# Designing a minibinder for a bacterial polyhydroxyalkanoic acid system protein

An arginine stands out at this site on the target, a bacterial polyhydroxyalkanoic acid system protein. It projects from a helix beside a stretch of leucines, isoleucines and phenylalanines, which a 72-residue, three-helix minibinder covers mainly with its second helix. All structures and binding effects here are model predictions, so experiments could show something different.

Target sequence: MAKLSIVVSHRLSQDEALKRIKTLLSEVKIQFADKISDLREEWNDNTGKFSFSAMGFAVSGILTVNPSAVELSGNLPFAVSFFKGKIESTIRERAETLLN

Starting binder: MSQMMKNYLNDVKEKAGRMKSPDVVVLFVIFADIIGIIIGVAGGDSEEEFEEVIEELEEIEEEAIEKIEAAQ

The two are predicted to dock like this:
Amino acid sequence: MAKLSIVVSHRLSQDEALKRIKTLLSEVKIQFADKISDLREEWNDNTGKFSFSAMGFAVSGILTVNPSAVELSGNLPFAVSFFKGKIESTIRERAETLLN
Amino acid sequence: MSQMMKNYLNDVKEKAGRMKSPDVVVLFVIFADIIGIIIGVAGGDSEEEFEEVIEELEEIEEEAIEKIEAAQ
């Protein structure tokens, strides 16, 4: 598994950031239902664990909403490890847009 | 670019074009990038083809957001 780690600051309250992320995730996951399988999402306070499979490749991650930042750690299929840096920059850029 | 990837990008474009919130579009494209890379790996796409996919998804994002803002 290729590991990724991203930290994105935010200027929202912790509760507002958590609420926004949960609402957006619920809307987006419907749009990919025909592309992924075994989607699992579990929240414990401000930490969300998720996993799914796409094209037979397993993806998992842990998202933590802290008072001034969001932390994402994830496991990507080894087959996409060459693209890890591109995946991280893409996520970071857009997460900054969503939270700032 | 493979036919599977072309079909995927068309589907993403149609879905993004129906969205009503810029924030939903932005998060949607994050997932679209990841899944698009996985599809490309499964199809044996070259590094140049991955760059094209990412650029296409950025254009889809921009067009969808412009459409939402124009409707306001």

## The start of helix 2

The first candidate is L27R. Binder Leu27 nestles among target Leu24, Leu25, Val28 and Leu98. The predicted effect is negative. Arginine forms a salt bridge with target Glu27 but leaves Leu25 and Val28, and binder Asp23 loses its bridge to target Arg20. The new charge pair probably cannot repay those losses.

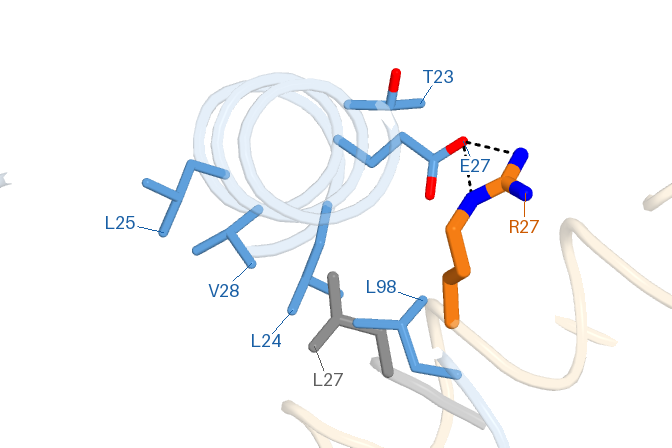
L27R with target Leu24, Leu25, Glu27, Val28 and Leu98, showing the old side chain in gray, the new one in orange and target residues in blue. The close-ups each come from a single predicted structure, whose polar contacts are dashed; a bond that most other predictions lack is treated as absent in the text.

I30Y replaces a binder isoleucine that rests against the site's prominent arginine, target Arg94. It is predicted to be severely damaging. The binder cannot be placed reliably, so there are no contacts to interpret, though the ring may simply be too large.

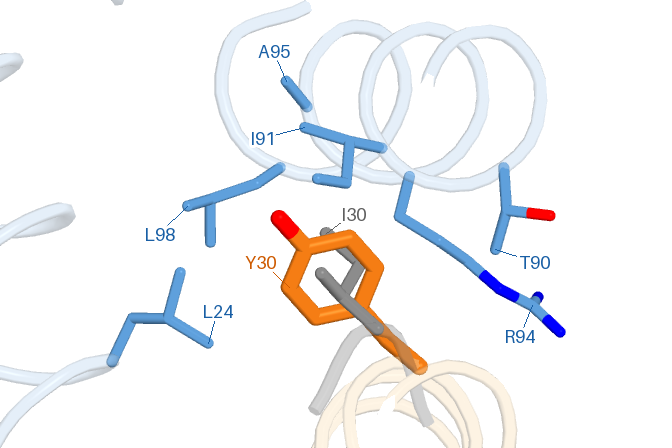
I30Y amid target Leu24, Thr90, Ile91, Arg94 and Leu98.

## Around target Met55 and Arg94

On binder helix 1, M4L changes a methionine that touches Met55 in a target loop. The mutation is predicted to be tolerated, with no real gain, and is not kept. Leucine only grazes Met55, suggesting that this contact contributes little.

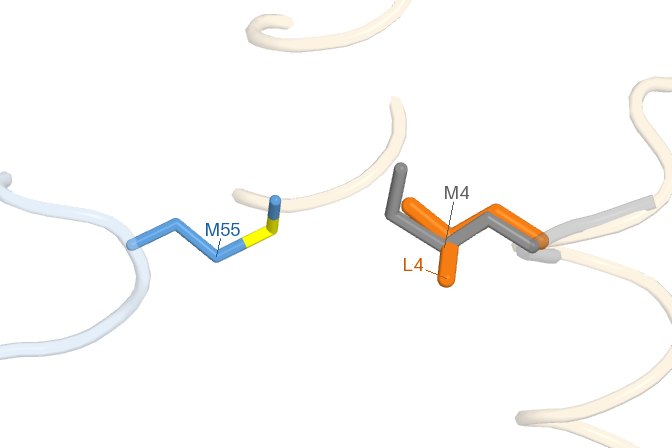
M4L beside target Met55.

Back on helix 2, V29T alters a valine lying against target Arg94. The modelled interface improves, making this the best design so far. Threonine keeps that contact, while binder Asp33 gains a hydrogen bond to target Thr90 and binder Ile34 meets target Ile87, although binder Glu51 loses its bridge to target Lys86. A similarly shaped side chain with a hydroxyl may better suit the arginine's polar surroundings.

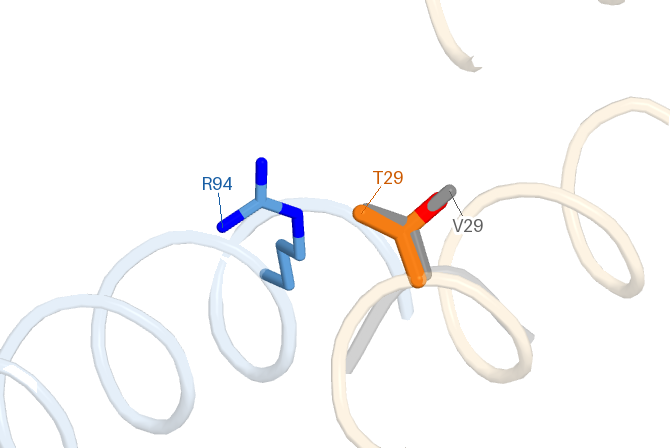
V29T next to target Arg94.

With Thr29 in place, the next candidate is V26R, at a helix 2 valine that contacts target Arg94 and Leu98. It is predicted to impair binding. Arginine gives up both partners for target Thr97, and the hydrogen bond to target Thr90 disappears. Lost packing and a positive charge close to Arg94 are plausible causes.

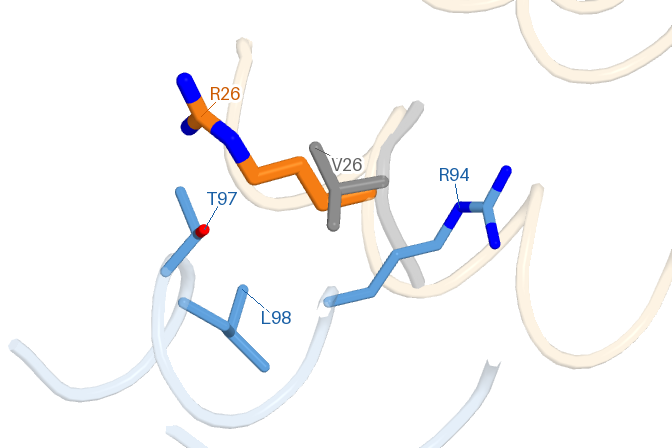
V26R with target Arg94, Thr97 and Leu98.

I39L lies near the far end of helix 2, where the isoleucine now only brushes target Met55. The modelled interface deteriorates. Leucine makes fuller contact with Met55, but binder Ile38 loses its own, and the hydrogen bond to target Thr90 again goes. The local gain seems to come at its neighbors' expense.

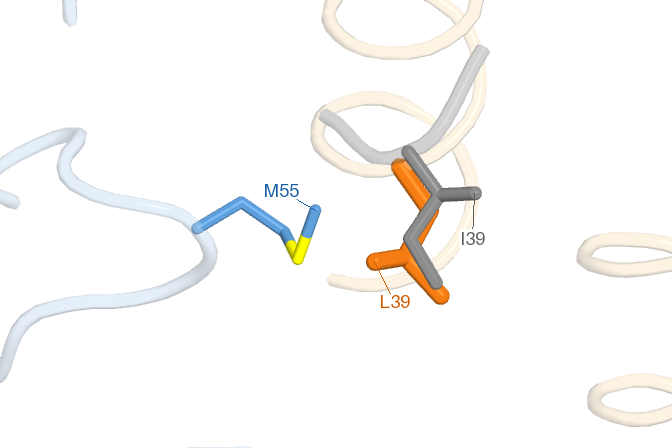
I39L beside target Met55.

D33I replaces the helix 2 aspartate that hydrogen-bonds to target Thr90 and forms a salt bridge with target Arg94. This is predicted to be advantageous, and V29T/D33I becomes the best design so far. Isoleucine sits against Thr90, and Arg94 pairs with binder Glu58, though binder Ile35 parts from target Ile36. Burying a carboxylate is costly, so a nonpolar side chain may be preferable here when helix 3 can supply the countercharge.

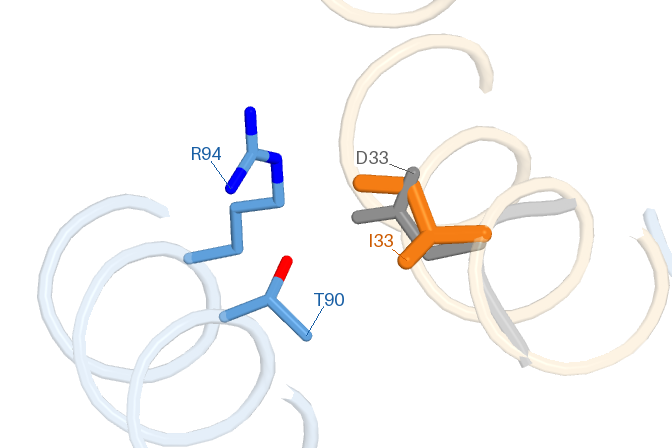
D33I with target Thr90 and Arg94.

## The target helix from Arg20 to Phe32

A32I enlarges a helix 2 alanine that faces target Phe32. The predicted effect is strongly negative. No trustworthy bound arrangement emerges, so the reason is a guess: the helices may approach too closely to admit a branched side chain.

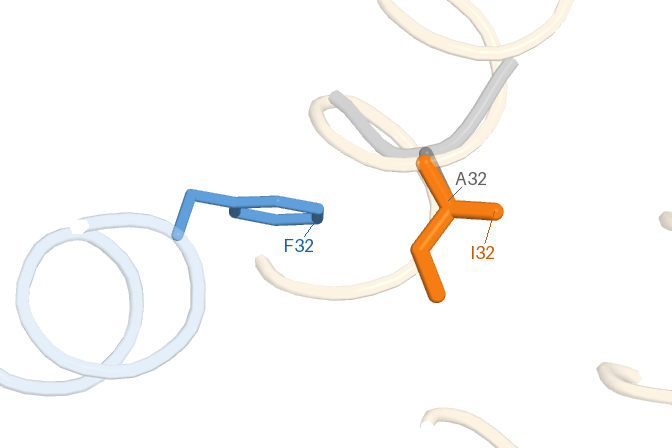
A32I near target Phe32, with the variant overlaid on the earlier design's pose.

At the start of helix 2, D23L removes an aspartate that pairs with target Arg20 and touches target Leu24 and Leu98. The modelled interface deteriorates sharply. The binder shifts, bringing the leucine against target Val8, His10, Ile21 and Val70 and breaking helix 1's salt bridges to target Asp34 and Lys35. The aspartate may help hold the binder in register, whereas leucine favors a different patch.

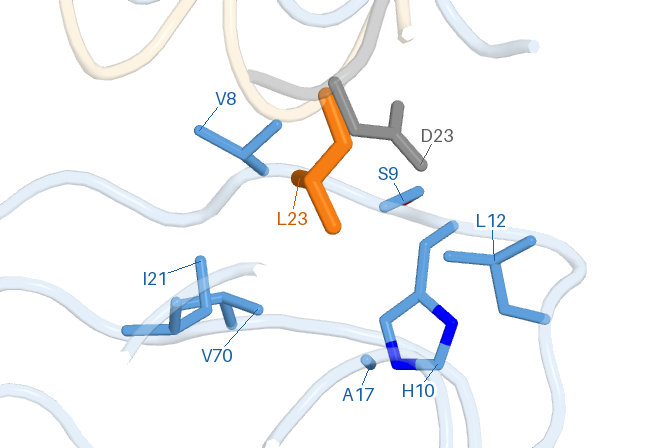
D23L with target Val8, His10, Ile21 and Val70, with the old binder overlaid on the new pose.

## Around target Phe83 and Ile87

On binder helix 3, F50I swaps out a phenylalanine that leans on Phe83 in a target loop. The mutation is predicted to improve binding, so V29T/D33I/F50I is carried forward. Isoleucine retains Phe83, binder Glu47 and Ile54 now reach that ring too, and binder Ile35 regains target Ile36. The smaller side chain probably lets helix 3 settle closer.

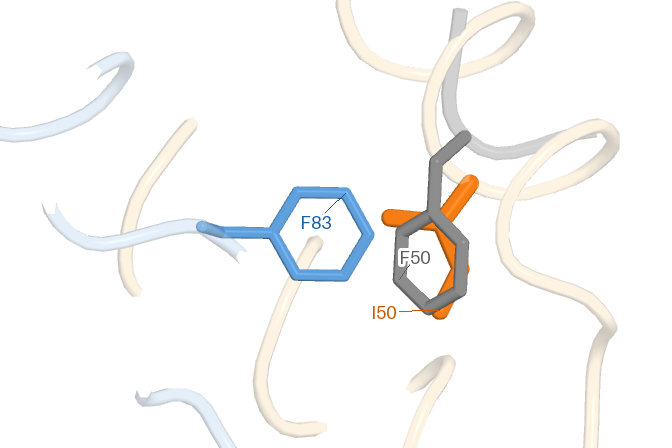
F50I beside target Phe83.

I37S changes a helix 2 isoleucine that spans target Val80, Phe83 and Ile87. Compared with the best design so far, the predicted effect is negative. Serine reaches only Val80, and binder Ile54 loses target Phe83. It is likely too short and polar to cover this hydrophobic patch.

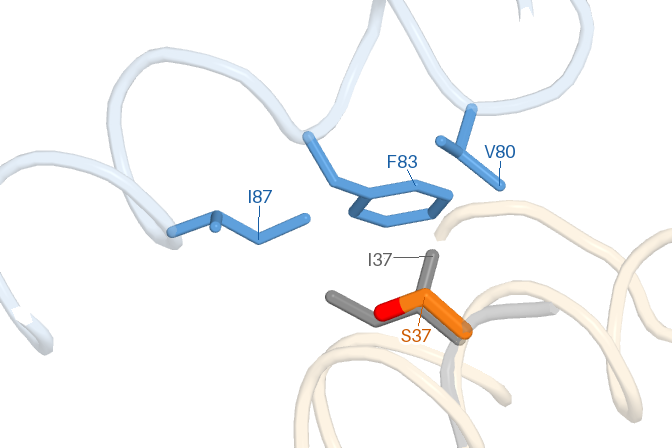
I37S among target Val80, Phe83 and Ile87.

One helical turn earlier, I34K puts lysine where isoleucine touches target Ile87. It is predicted to impair binding severely. The complex is too uncertain to read contacts from, but burying an unpaired charge among nonpolar residues would be expected to cost a great deal.

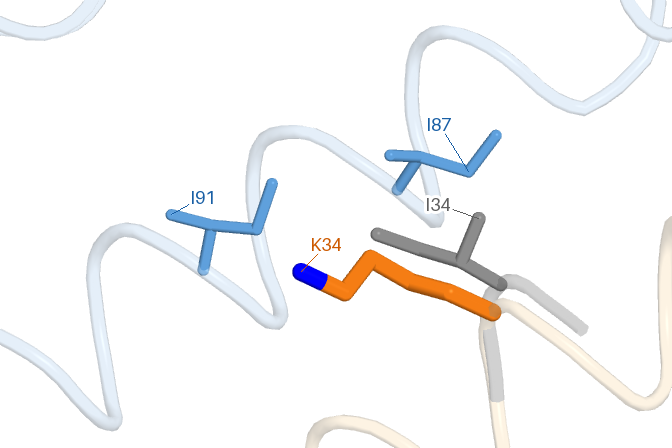
I34K with target Ile87 and Ile91.

I34W substitutes tryptophan for that same isoleucine against target Ile87. The predicted effect is strongly negative. The ring reaches target Leu4, Phe52, Val59, Leu76, Ile87 and Ile91, yet binder Ile35 loses target Ile36 and binder Ile54 loses target Phe83. Its bulk may disturb the surrounding fit, so touching more residues need not mean fitting better.

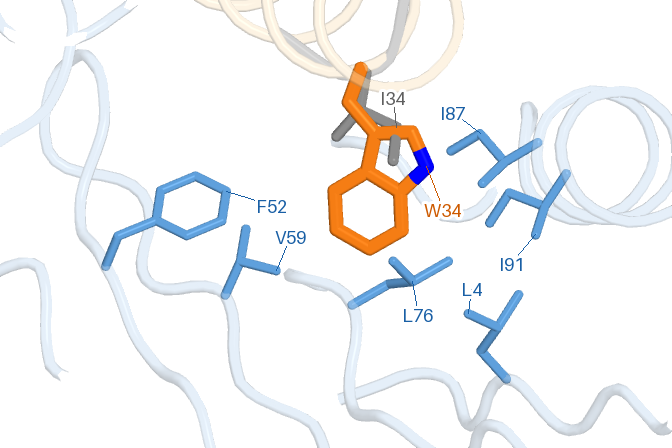
I34W among target Leu4, Phe52, Val59, Leu76, Ile87 and Ile91.

I37F brings an aromatic ring to the binder position that covers target Val80, Phe83 and Ile87. This candidate is predicted to be highly damaging. Phenylalanine trades Val80 for target Lys86, while binder Ile34, Ile35 and Ile54 each lose a contact. Together with the serine result, this suggests that position 37 needs both hydrophobicity and moderate size.

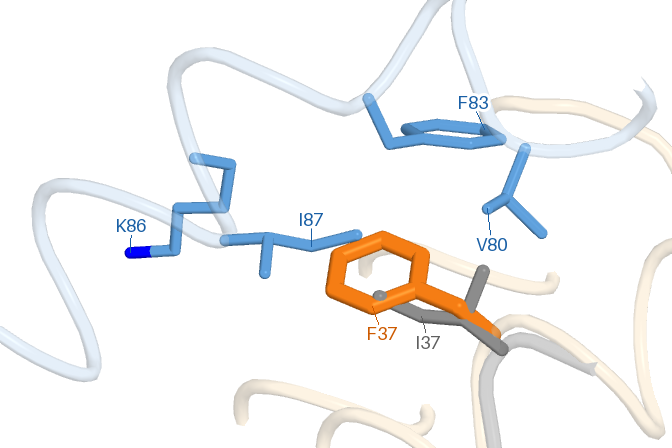
I37F with target Val80, Phe83, Lys86 and Ile87.

## The middle of helix 2

I30V trims a binder isoleucine that now contacts target Ile91 as well as Arg94. The modelled interface is about as good as before, and isoleucine stays. Valine keeps Arg94 but no longer reaches Ile91. Given the tyrosine result, this position appears to accept a small gap more readily than extra bulk.

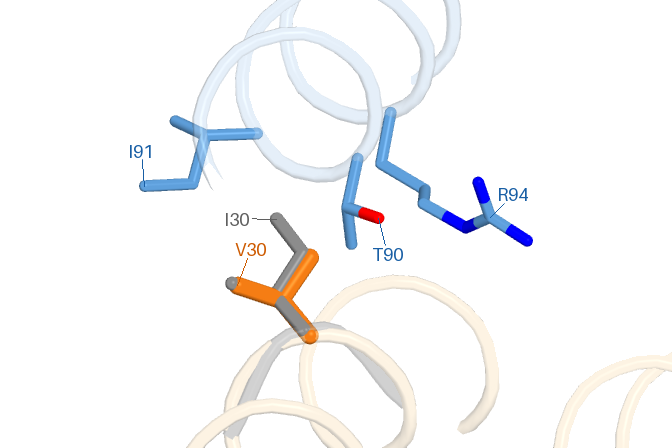
I30V beside target Thr90, Ile91 and Arg94.

F31D replaces a binder ring seated against target Leu25, Val28 and Phe32. The mutation is predicted to be damaging. Aspartate holds on to Phe32 alone, probably leaving nonpolar surface unfilled while placing a charge beside it.

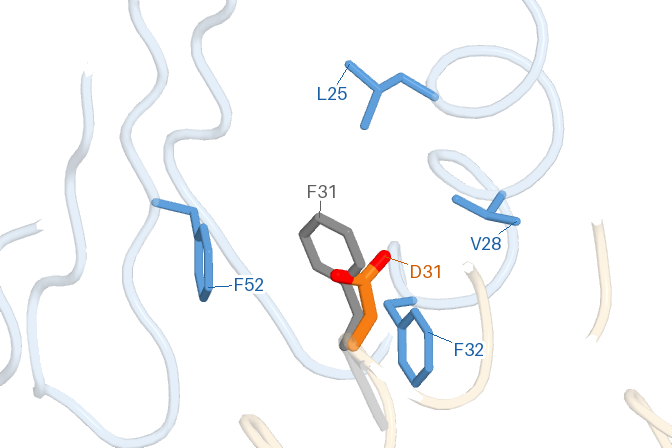
F31D with target Leu25, Val28, Phe32 and Phe52.

## What the target wants from a binder

The best design overall is V29T/D33I/F50I. Its interface is confidently modelled and predicted to be far better than the starting one.

Final binder: MSQMMKNYLNDVKEKAGRMKSPDVVVLFTIFAIIIGIIIGVAGGDSEEEIEEVIEELEEIEEEAIEKIEAAQ

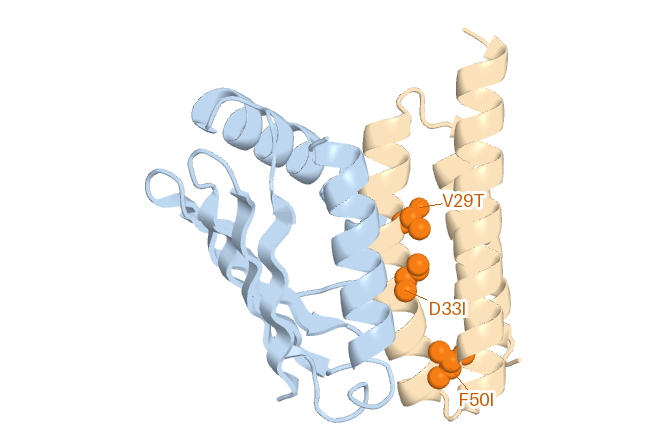
The whole final complex, with the target in pale blue, the binder in pale orange and the V29T/D33I/F50I side chains as orange spheres.

The predictions favor a closely fitted hydrophobic face on binder helix 2. Binder Leu27 and Phe31 cover target Leu25 and Val28, while binder Ile34 and Ile37 provide medium-sized aliphatic packing around target Ile87. They also favor a small alanine at binder position 32, isoleucine or valine at 30, valine at 26, and isoleucine at 33, 39 and 50. Position 4 accepts methionine or leucine.

Polar residues are favored at particular spots: binder Asp23 opposite target Arg20, and threonine at position 29, although it no longer contacts the target directly in the final model. In that model, binder Glu58 and Glu61 pair with target Lys86 and Arg94, respectively. The predictions argue against putting charges on the hydrophobic face, shrinking position 37 to serine, or placing aromatic rings at 30, 34 or 37.